The target was a small peptidoglycan-associated lipoprotein from Mesobacillus, or possibly one domain of it: MELNEDIKQIVFFSDDENYKQEASYYDAIIELKKEYPAEFENIVVISAANANKYYDLFKVNKFPAILIVHQEQVLANVNGIVSKDQIIEPLSAVLNND

The starting binder was a nanobody: QVQLVESGGGLVQAGGSLRLACIASGRTSDVHVYAWFRQAPGKEREFVAAINTLVDRTYYGESVKGRFTISRDNAKNTVYLQMNRLKPEDTAVYFCAAAQRFGDDLTDPSNYDFWGQGTQVTVSS

A model of the two together, with the target as the first chain:
């Protein structure tokens, strides 16, 4: 997997077999994409089954998870079962700091 | 308003293949899930497959998993259902459906906002 170091990259760790737990994440993505279309057009999706390949880079062990990565650094990490606003607020804060 | 038009149905012998298409028009930018359902005479609508347009994740009903493939051509606003190794029990009217939000249960028809008129698939033994 190759990340675009020129932009803040959205990475979503998805549990394919448990999509009902991901509804708040998709609702957050829908809302955030309206304001940050370029970042969410290039969203990278990693299945939970493959997540351990990326553990050293991202340190993700709770799913689902959505991260913002720039220049190999994790700028935001929201994970687990959370509300839409608990996803939007921290991601918006990072995306507004251009 | 989103409009959905299905095509590609027909008569095919058991073991054969068909490819259904669903052409979406209208405010398609607000659609985040496309799905296929089917209904045999005297039965309830059955979930077949869905695709999440945000991340292109696909979902399948157990009776079709491994035989059917849902896909999307974003440029054409078209969703496809490739049906392989067809069986007589696959005989049904196939409906395209669309939703503006990712719901709690993709298999529940009530979570879908827009529906096509359906296309008949008949599999002879």
């Amino acid at each position: 997997m190759e990340l675009n170091e020129d932009i803040k990259q959205i990475v979503f760790f998805s549990d394919d077999e448990n999509y009902k737990q991901e509804a708040s994440y998709y609702d957050a993505i829908i809302e955030l994409k309206k304001e940050y279309p370029a970042e969410f057009e290039n969203i990278v999706v990693i299945s939970a089954a493959n997540a351990n390949k990326y553990y050293d880079l991202f340190k993700v062990n709770k799913f689902p998870a959505i991260l913002i990565v720039h220049q190999e650094q994790v700028l935001a990490n929201v994970n687990g079962i959370v509300s839409k606003d608990q996803i939007i607020e921290p991601l918006s804060a990072v995306l507004n700091n251009d | 308003q989103v409009q959905l038009v299905e095509s590609g149905g027909g008569l095919v012998q058991a073991g054969g293949s068909l490819r259904l298409a669903c052409i979406a028009s209208g405010r398609t930018s607000d659609v985040h899930v496309y799905a296929w359902f089917r209904q045999a005479p005297g039965k309830e609508r059955e979930f077949v497959a869905a695709i999440n347009t945000l991340v292109d994740r696909t979902y399948y009903g157990e009776s079709v998993k491994g035989r059917f493939t849902i896909s999307r051509d974003n440029a054409k606003n078209t969703v496809y259902l490739q049906m392989n190794r067809l069986k007589p029990e696959d005989t049904a009217v196939y409906f395209c459906a669309a939703a503006q939000r990712f719901g709690d249960d993709l298999t529940d028809p009530s979570n879908y906002d827009f529906w096509g008129q359906g296309t008949q698939v008949t599999v002879s033994s």

The site centred on the target's helical residues Tyr19, Lys20, Ala23, Tyr26, Asp27 and Ile30, flanked by Ser14 and Val45 in strands and Asp16 and Ile43 in loops. All mutations were in the binder, numbered sequentially rather than by an antibody scheme. Every structure and binding effect here was predicted, and experiments might disagree.

## Candidate 1: positions 52 and 102

In p.Asn52Lys + p.Phe102Thr, the original CDR2 asparagine had grazed target Tyr26, and the CDR3 phenylalanine had rested against Tyr19 and Tyr26. With the starting design as the baseline, the pair sharply lowered predicted affinity. No reliable binding arrangement emerged. Either added charge or lost hydrophobic surface could have been responsible.

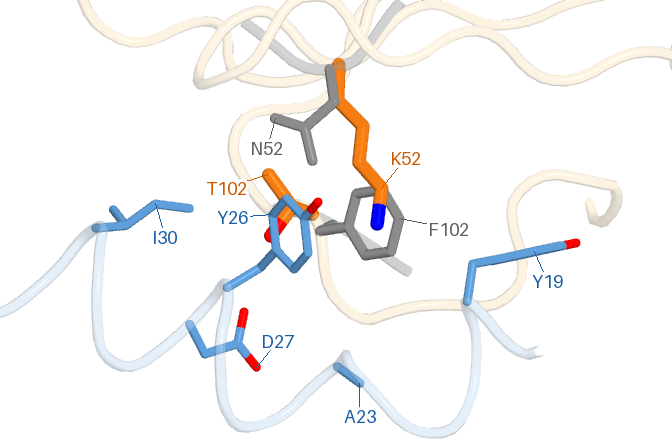
The p.Asn52Lys + p.Phe102Thr side chains (old gray, new orange) near target Tyr19 and Tyr26 (blue). The close-ups each come from a single predicted structure, whose polar contacts are dashed; the discussion ignores those that don't recur across predictions.

## Candidate 2: positions 52, 101 and 102

The combination p.Asn52Phe + p.Arg101Ser + p.Phe102Tyr replaced those same two residues and an arginine salt-bridged to target Asp27. Modelled binding strength shrank. The complex was uncertain, though serine could not have preserved the salt bridge, one possible cost among three changes.

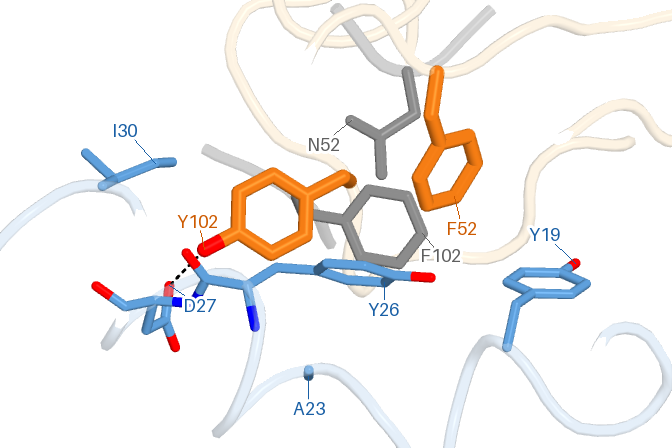
Mutations p.Asn52Phe and p.Phe102Tyr near target Tyr19, Tyr26 and Asp27.

## Candidate 3: position 102

Alone, p.Phe102Val replaced the ring lying against target Tyr19 and Tyr26. According to the prediction, this variant bound better than the start, and it became the working design. Val102 retained only Tyr26, while binder Val55 gained contact with target Phe12. A compact hydrophobic side chain may have let the neighbouring loop settle more closely.

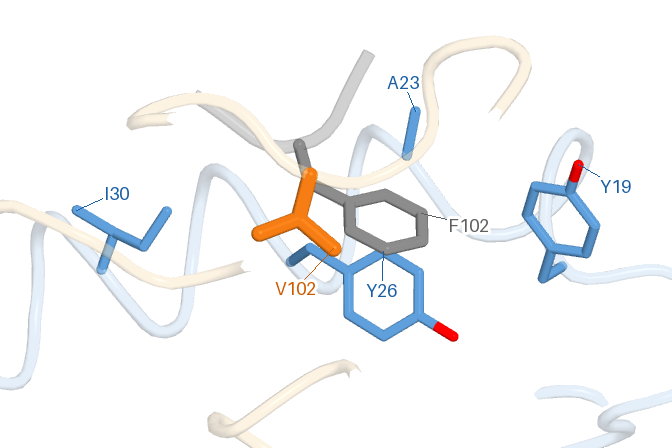
Mutation p.Phe102Val beside target Tyr19 and Tyr26.

## Candidate 4: position 103

Mutation p.Gly103Leu replaced a glycine that skimmed target Tyr19, Lys20, Ala23 and Tyr26. Against the working design, it greatly lowered predicted affinity, and the binder could not be placed reliably. So near the helix, there was probably no room for leucine.

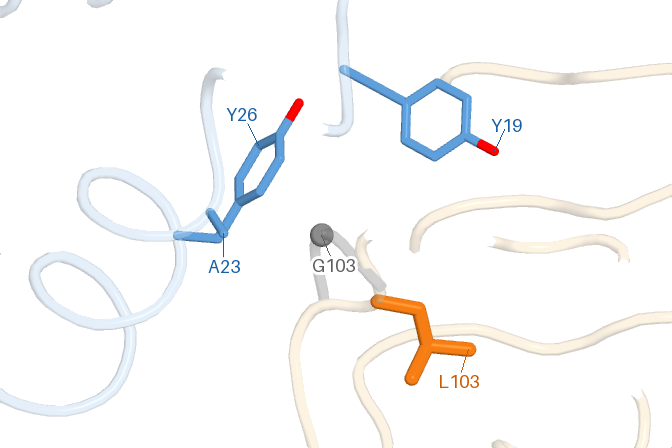
Mutation p.Gly103Leu, laid onto the earlier design's pose, with target Tyr19, Ala23 and Tyr26.

## Candidate 5: position 32

In CDR1, p.His32Lys replaced a histidine nestled against target Ile30. Computed binding strength fell steeply, leaving no dependable model of the complex. A long, charged side chain may have been ill suited to this hydrophobic neighbour.

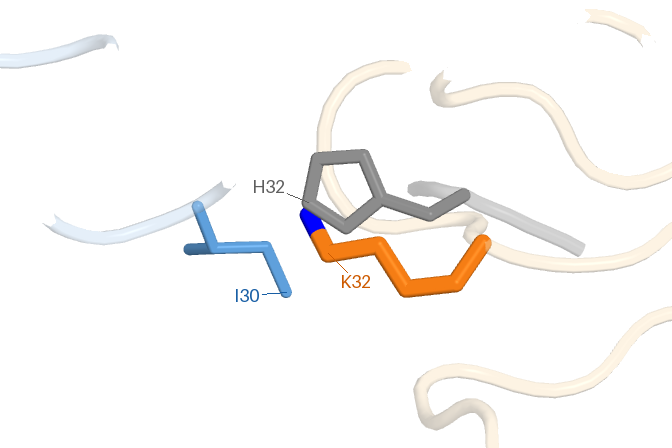
Mutation p.His32Lys near target Ile30.

## Candidate 6: positions 57 and 104

Before p.Arg57Asn + p.Asp104Ser, the arginine had hydrogen-bonded to target Ser14 and touched Asp16, while the aspartate had brushed Tyr19 and Lys20. The variant was predicted to bind better than the working design and replaced it.

Asn57 kept the hydrogen bond without the Asp16 contact, and Ser104 remained peripheral. Binder Leu54 gained target Ile29, while Val55 lost Tyr26. A short polar residue apparently sufficed for Ser14, although neither mutation could be credited separately.

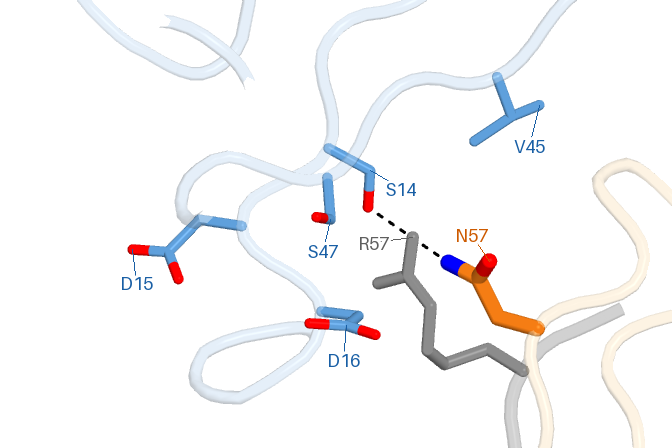
Mutation p.Arg57Asn near target Ser14 and Asp16.

## Candidate 7: positions 32 and 103

The pair p.His32Ser + p.Gly103Ser changed the histidine against target Ile30 and the glycine skimming the helix. It kept predicted affinity near baseline, and the working design stayed. Ser32 only grazed Ile30, Ser103 only grazed Tyr19, and binder Tyr59 lost a contact with target Asp16. Small residues seemed tolerable at both positions, unless opposing effects cancelled.

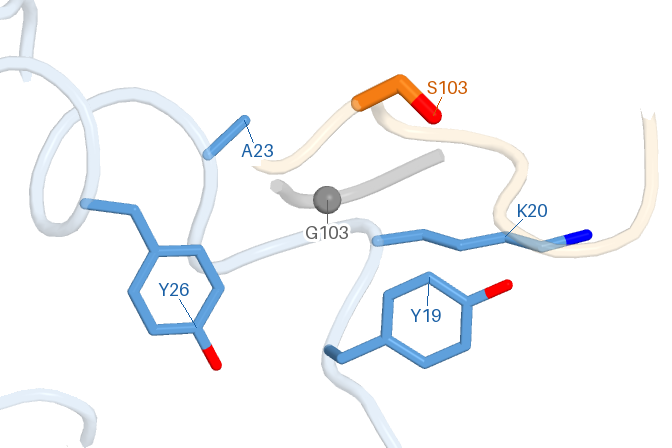
Mutation p.Gly103Ser beside target Tyr19, Lys20, Ala23 and Tyr26.

## Candidate 8: positions 55 and 104

In p.Val55His + p.Ser104Val, the outgoing valine had contacted target Phe12 and Val45, and the serine had lightly touched Tyr19 and Lys20. Modelled binding strength shrank greatly, and the binder's placement became unclear. A polar ring plausibly fitted the hydrophobic patch poorly, but Val104 may have contributed.

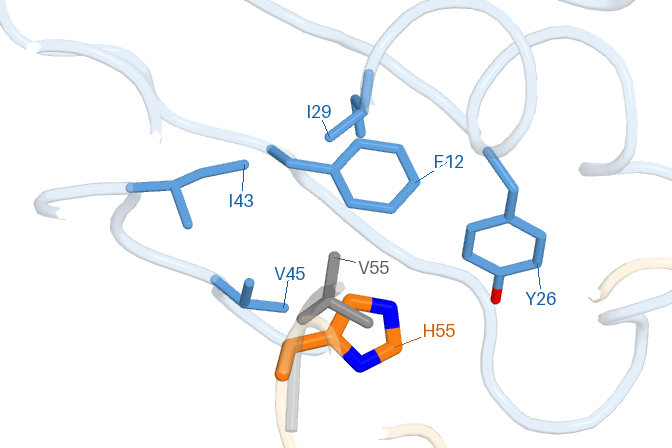
Mutation p.Val55His among target Phe12, Tyr26 and Val45.

## Candidate 9: positions 32, 54 and 102

The combination p.His32Tyr + p.Leu54Arg + p.Val102Ala altered three contacts: histidine with target Ile30, leucine with Tyr26, Ile29 and Ile30, and valine with Tyr26. The prediction had it binding far worse than the working design, with no trustworthy complex. Putting arginine among hydrophobic residues was a likely cost, though not an isolated one.

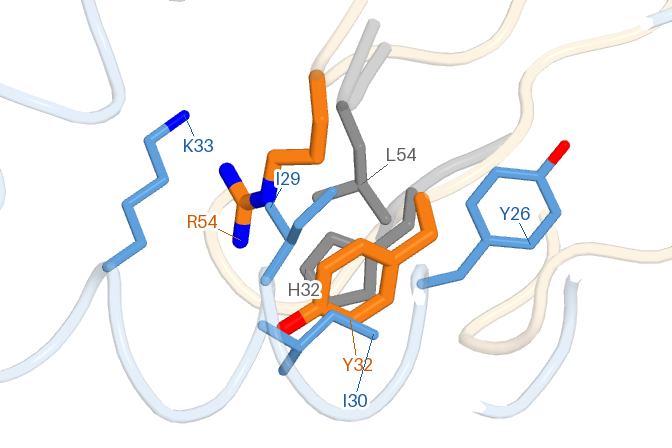
Mutations p.His32Tyr and p.Leu54Arg, laid onto the earlier design's pose, with target Tyr26, Ile29 and Ile30.

## Candidate 10: positions 101 and 103

With p.Arg101His + p.Gly103Asp, the arginine paired with target Asp27 and the glycine beside the helix were both replaced. Together they sharply lowered predicted affinity. His101 made no lasting contact, Asp103 touched Ala23 and approached Asp27, and binder Leu54 lost Ile29. An attraction to Asp27 had apparently been traded for a repulsion.

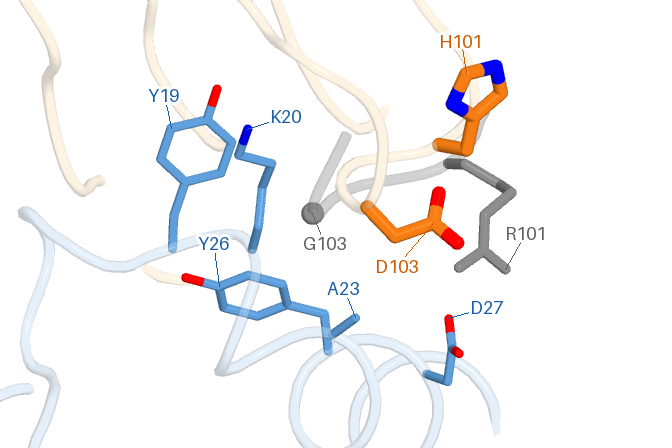
Mutations p.Arg101His and p.Gly103Asp near target Ala23 and Asp27.

## Candidate 11: positions 102 and 103

The pair p.Val102Phe + p.Gly103Asp replaced the valine against target Tyr26 and, again, the glycine skimming the helix. Computed binding strength dropped greatly. Phe102 still met Tyr26, but Asp103 found no stable partner. These contacts explained little, although phenylalanine had already fared worse than valine here.

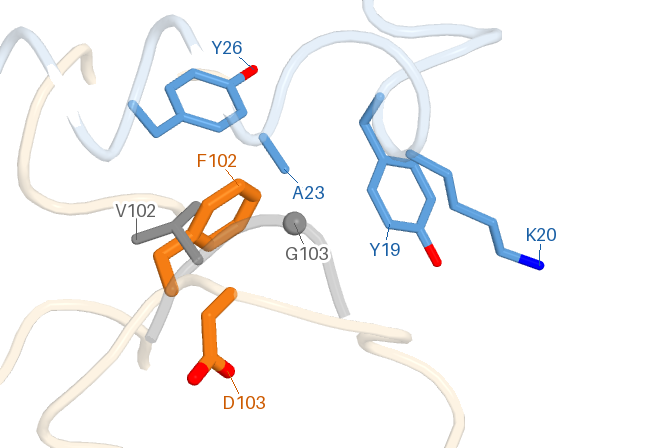
Mutations p.Val102Phe and p.Gly103Asp near target Tyr19, Ala23 and Tyr26.

## Candidate 12: positions 29, 32 and 55

In p.Ser29Asp + p.His32Ser + p.Val55Ile, the original serine had no persistent target contact, the histidine met Ile30, and the valine met Phe12 and Val45. According to the prediction, the variant bound better than the working design, so all three mutations were carried forward.

Ile55 reached Tyr26 as well as Phe12 and Val45, and binder Asp105 regained target Lys20, a contact present at the start. Asp29 remained unengaged, and Ser32 merely brushed Ile30. Isoleucine's extra carbon may have filled the patch better, but it was not tested alone.

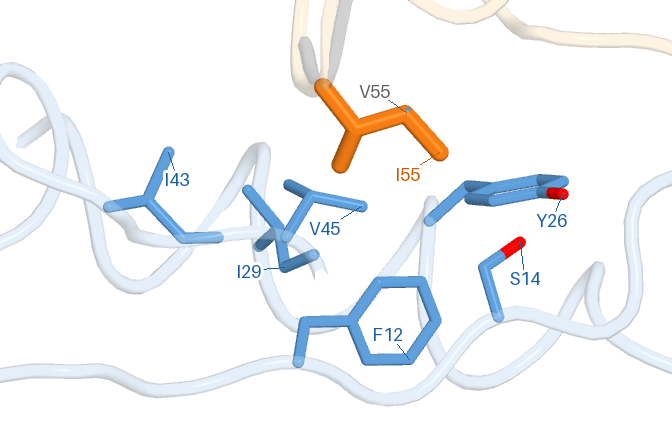
Mutation p.Val55Ile among target Phe12, Tyr26 and Val45.

## Candidate 13: positions 57 and 104

The pair p.Asn57Leu + p.Ser104Arg replaced the hydrogen-bond partner of target Ser14 and the serine near Tyr19 and Lys20. It greatly lowered predicted affinity and left the complex unresolved. Leucine's side chain could not hydrogen-bond, and arginine might have repelled Lys20.

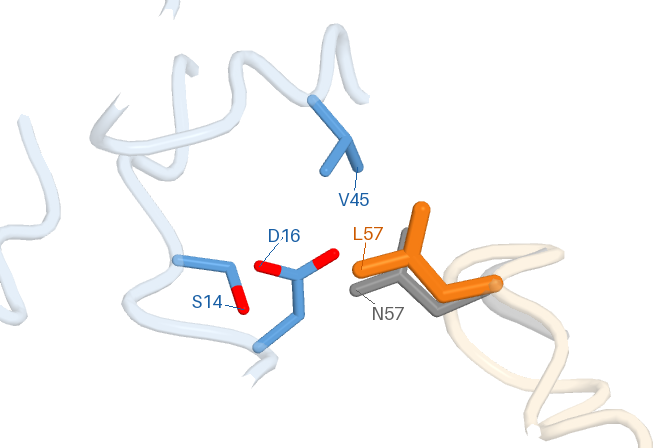
Mutation p.Asn57Leu near target Ser14, Asp16 and Val45.

## Candidate 14: position 32

Mutation p.Ser32Pro replaced a serine in light contact with target Ile30. Modelled binding strength shrank, even though proline sat more fully against Ile30. Its rigid backbone may have strained CDR1, a reminder that more contact need not help.

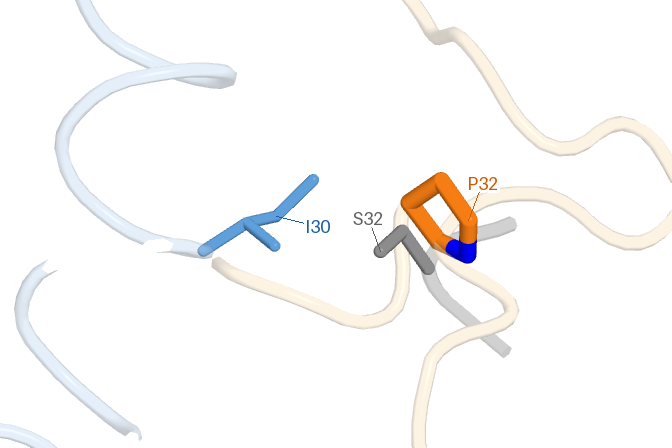
Mutation p.Ser32Pro beside target Ile30.

## Candidate 15: positions 56, 102 and 104

In p.Asp56Gly + p.Val102Phe + p.Ser104Asp, the original aspartate had no regular target contact, the valine met Tyr26, and the serine grazed Tyr19 and Lys20. The variant was predicted to bind far worse than the working design.

Gly56 stayed unengaged, Phe102 touched Tyr19 and Tyr26, Asp104 remained peripheral, and binder Asp105 lost Lys20. Two mutations reversed changes from earlier improved designs, and glycine may also have loosened CDR2.

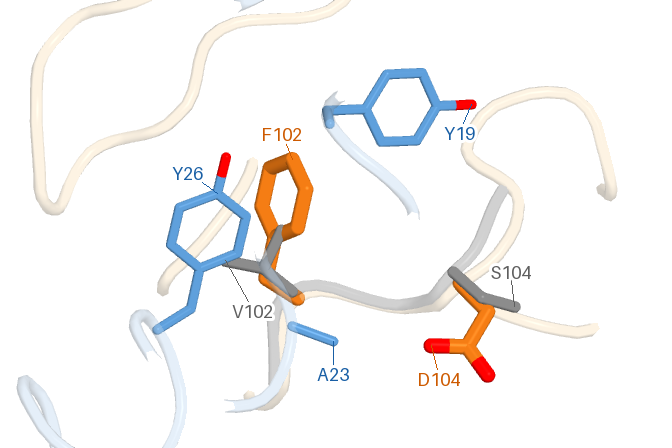
Mutations p.Val102Phe and p.Ser104Asp near target Tyr19, Ala23 and Tyr26.

## Candidate 16: position 59

Mutation p.Tyr59Asp replaced a ring lying against target Asp16 and Tyr19. It sharply lowered predicted affinity, and no convincing complex emerged. Aspartate probably both sacrificed aromatic contact and brought negative charge near Asp16.

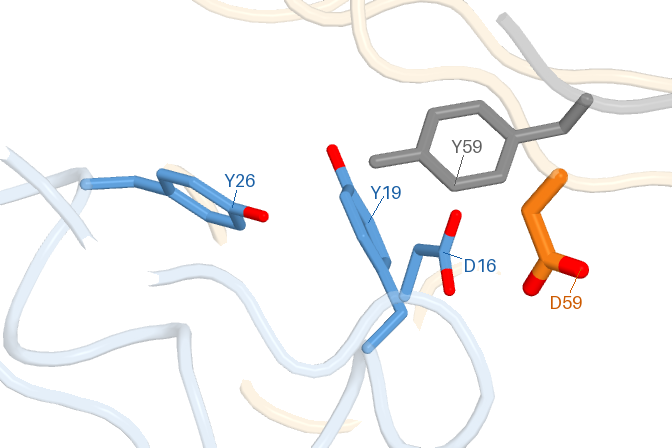
Mutation p.Tyr59Asp near target Asp16 and Tyr19.

## What the target wanted

The best design was candidate 12: QVQLVESGGGLVQAGGSLRLACIASGRTDDVSVYAWFRQAPGKEREFVAAINTLIDNTYYGESVKGRFTISRDNAKNTVYLQMNRLKPEDTAVYFCAAAQRVGSDLTDPSNYDFWGQGTQVTVSS

It carried p.Ser29Asp + p.His32Ser + p.Val55Ile + p.Arg57Asn + p.Phe102Val + p.Asp104Ser. It was predicted to bind far better than the start, with a confidently modelled interface.

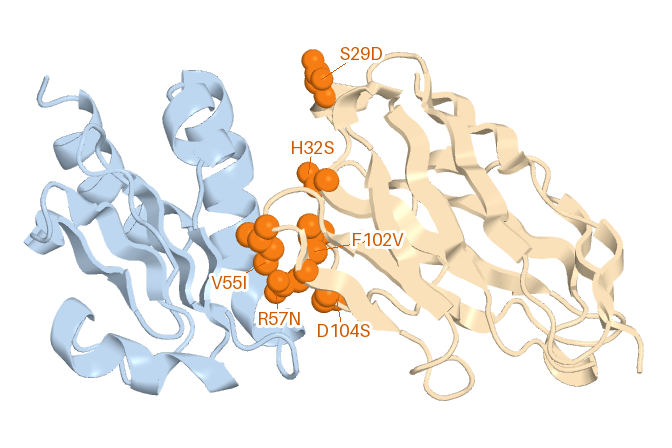
The final complex, with the target pale blue, the binder pale orange and side chains differing from the start as orange spheres.

The predictions favored aliphatic binder residues around target Tyr26: Leu54, which also reached Ile29 and Ile30; Ile55, which also reached Phe12 and Val45; and valine rather than phenylalanine at 102. Target Tyr19 was held by the binder's aromatic Tyr59 and by Leu106, which added a backbone hydrogen bond. Among polar contacts, binder Asn57 hydrogen-bonded to Ser14, Arg101 formed a salt bridge with Asp27, and Asp105 lay against Lys20. Positions 105 and 106 were never varied.

The predictions also favored small residues at binder positions 103 and 104, and accepted serine at 32. Single mutations argued against leucine at 103, lysine or proline at 32, and aspartate at 59. Combined mutations argued, less decisively, against polar or charged residues at 54 and 55, losing Arg101, and placing negative charge near target Asp27.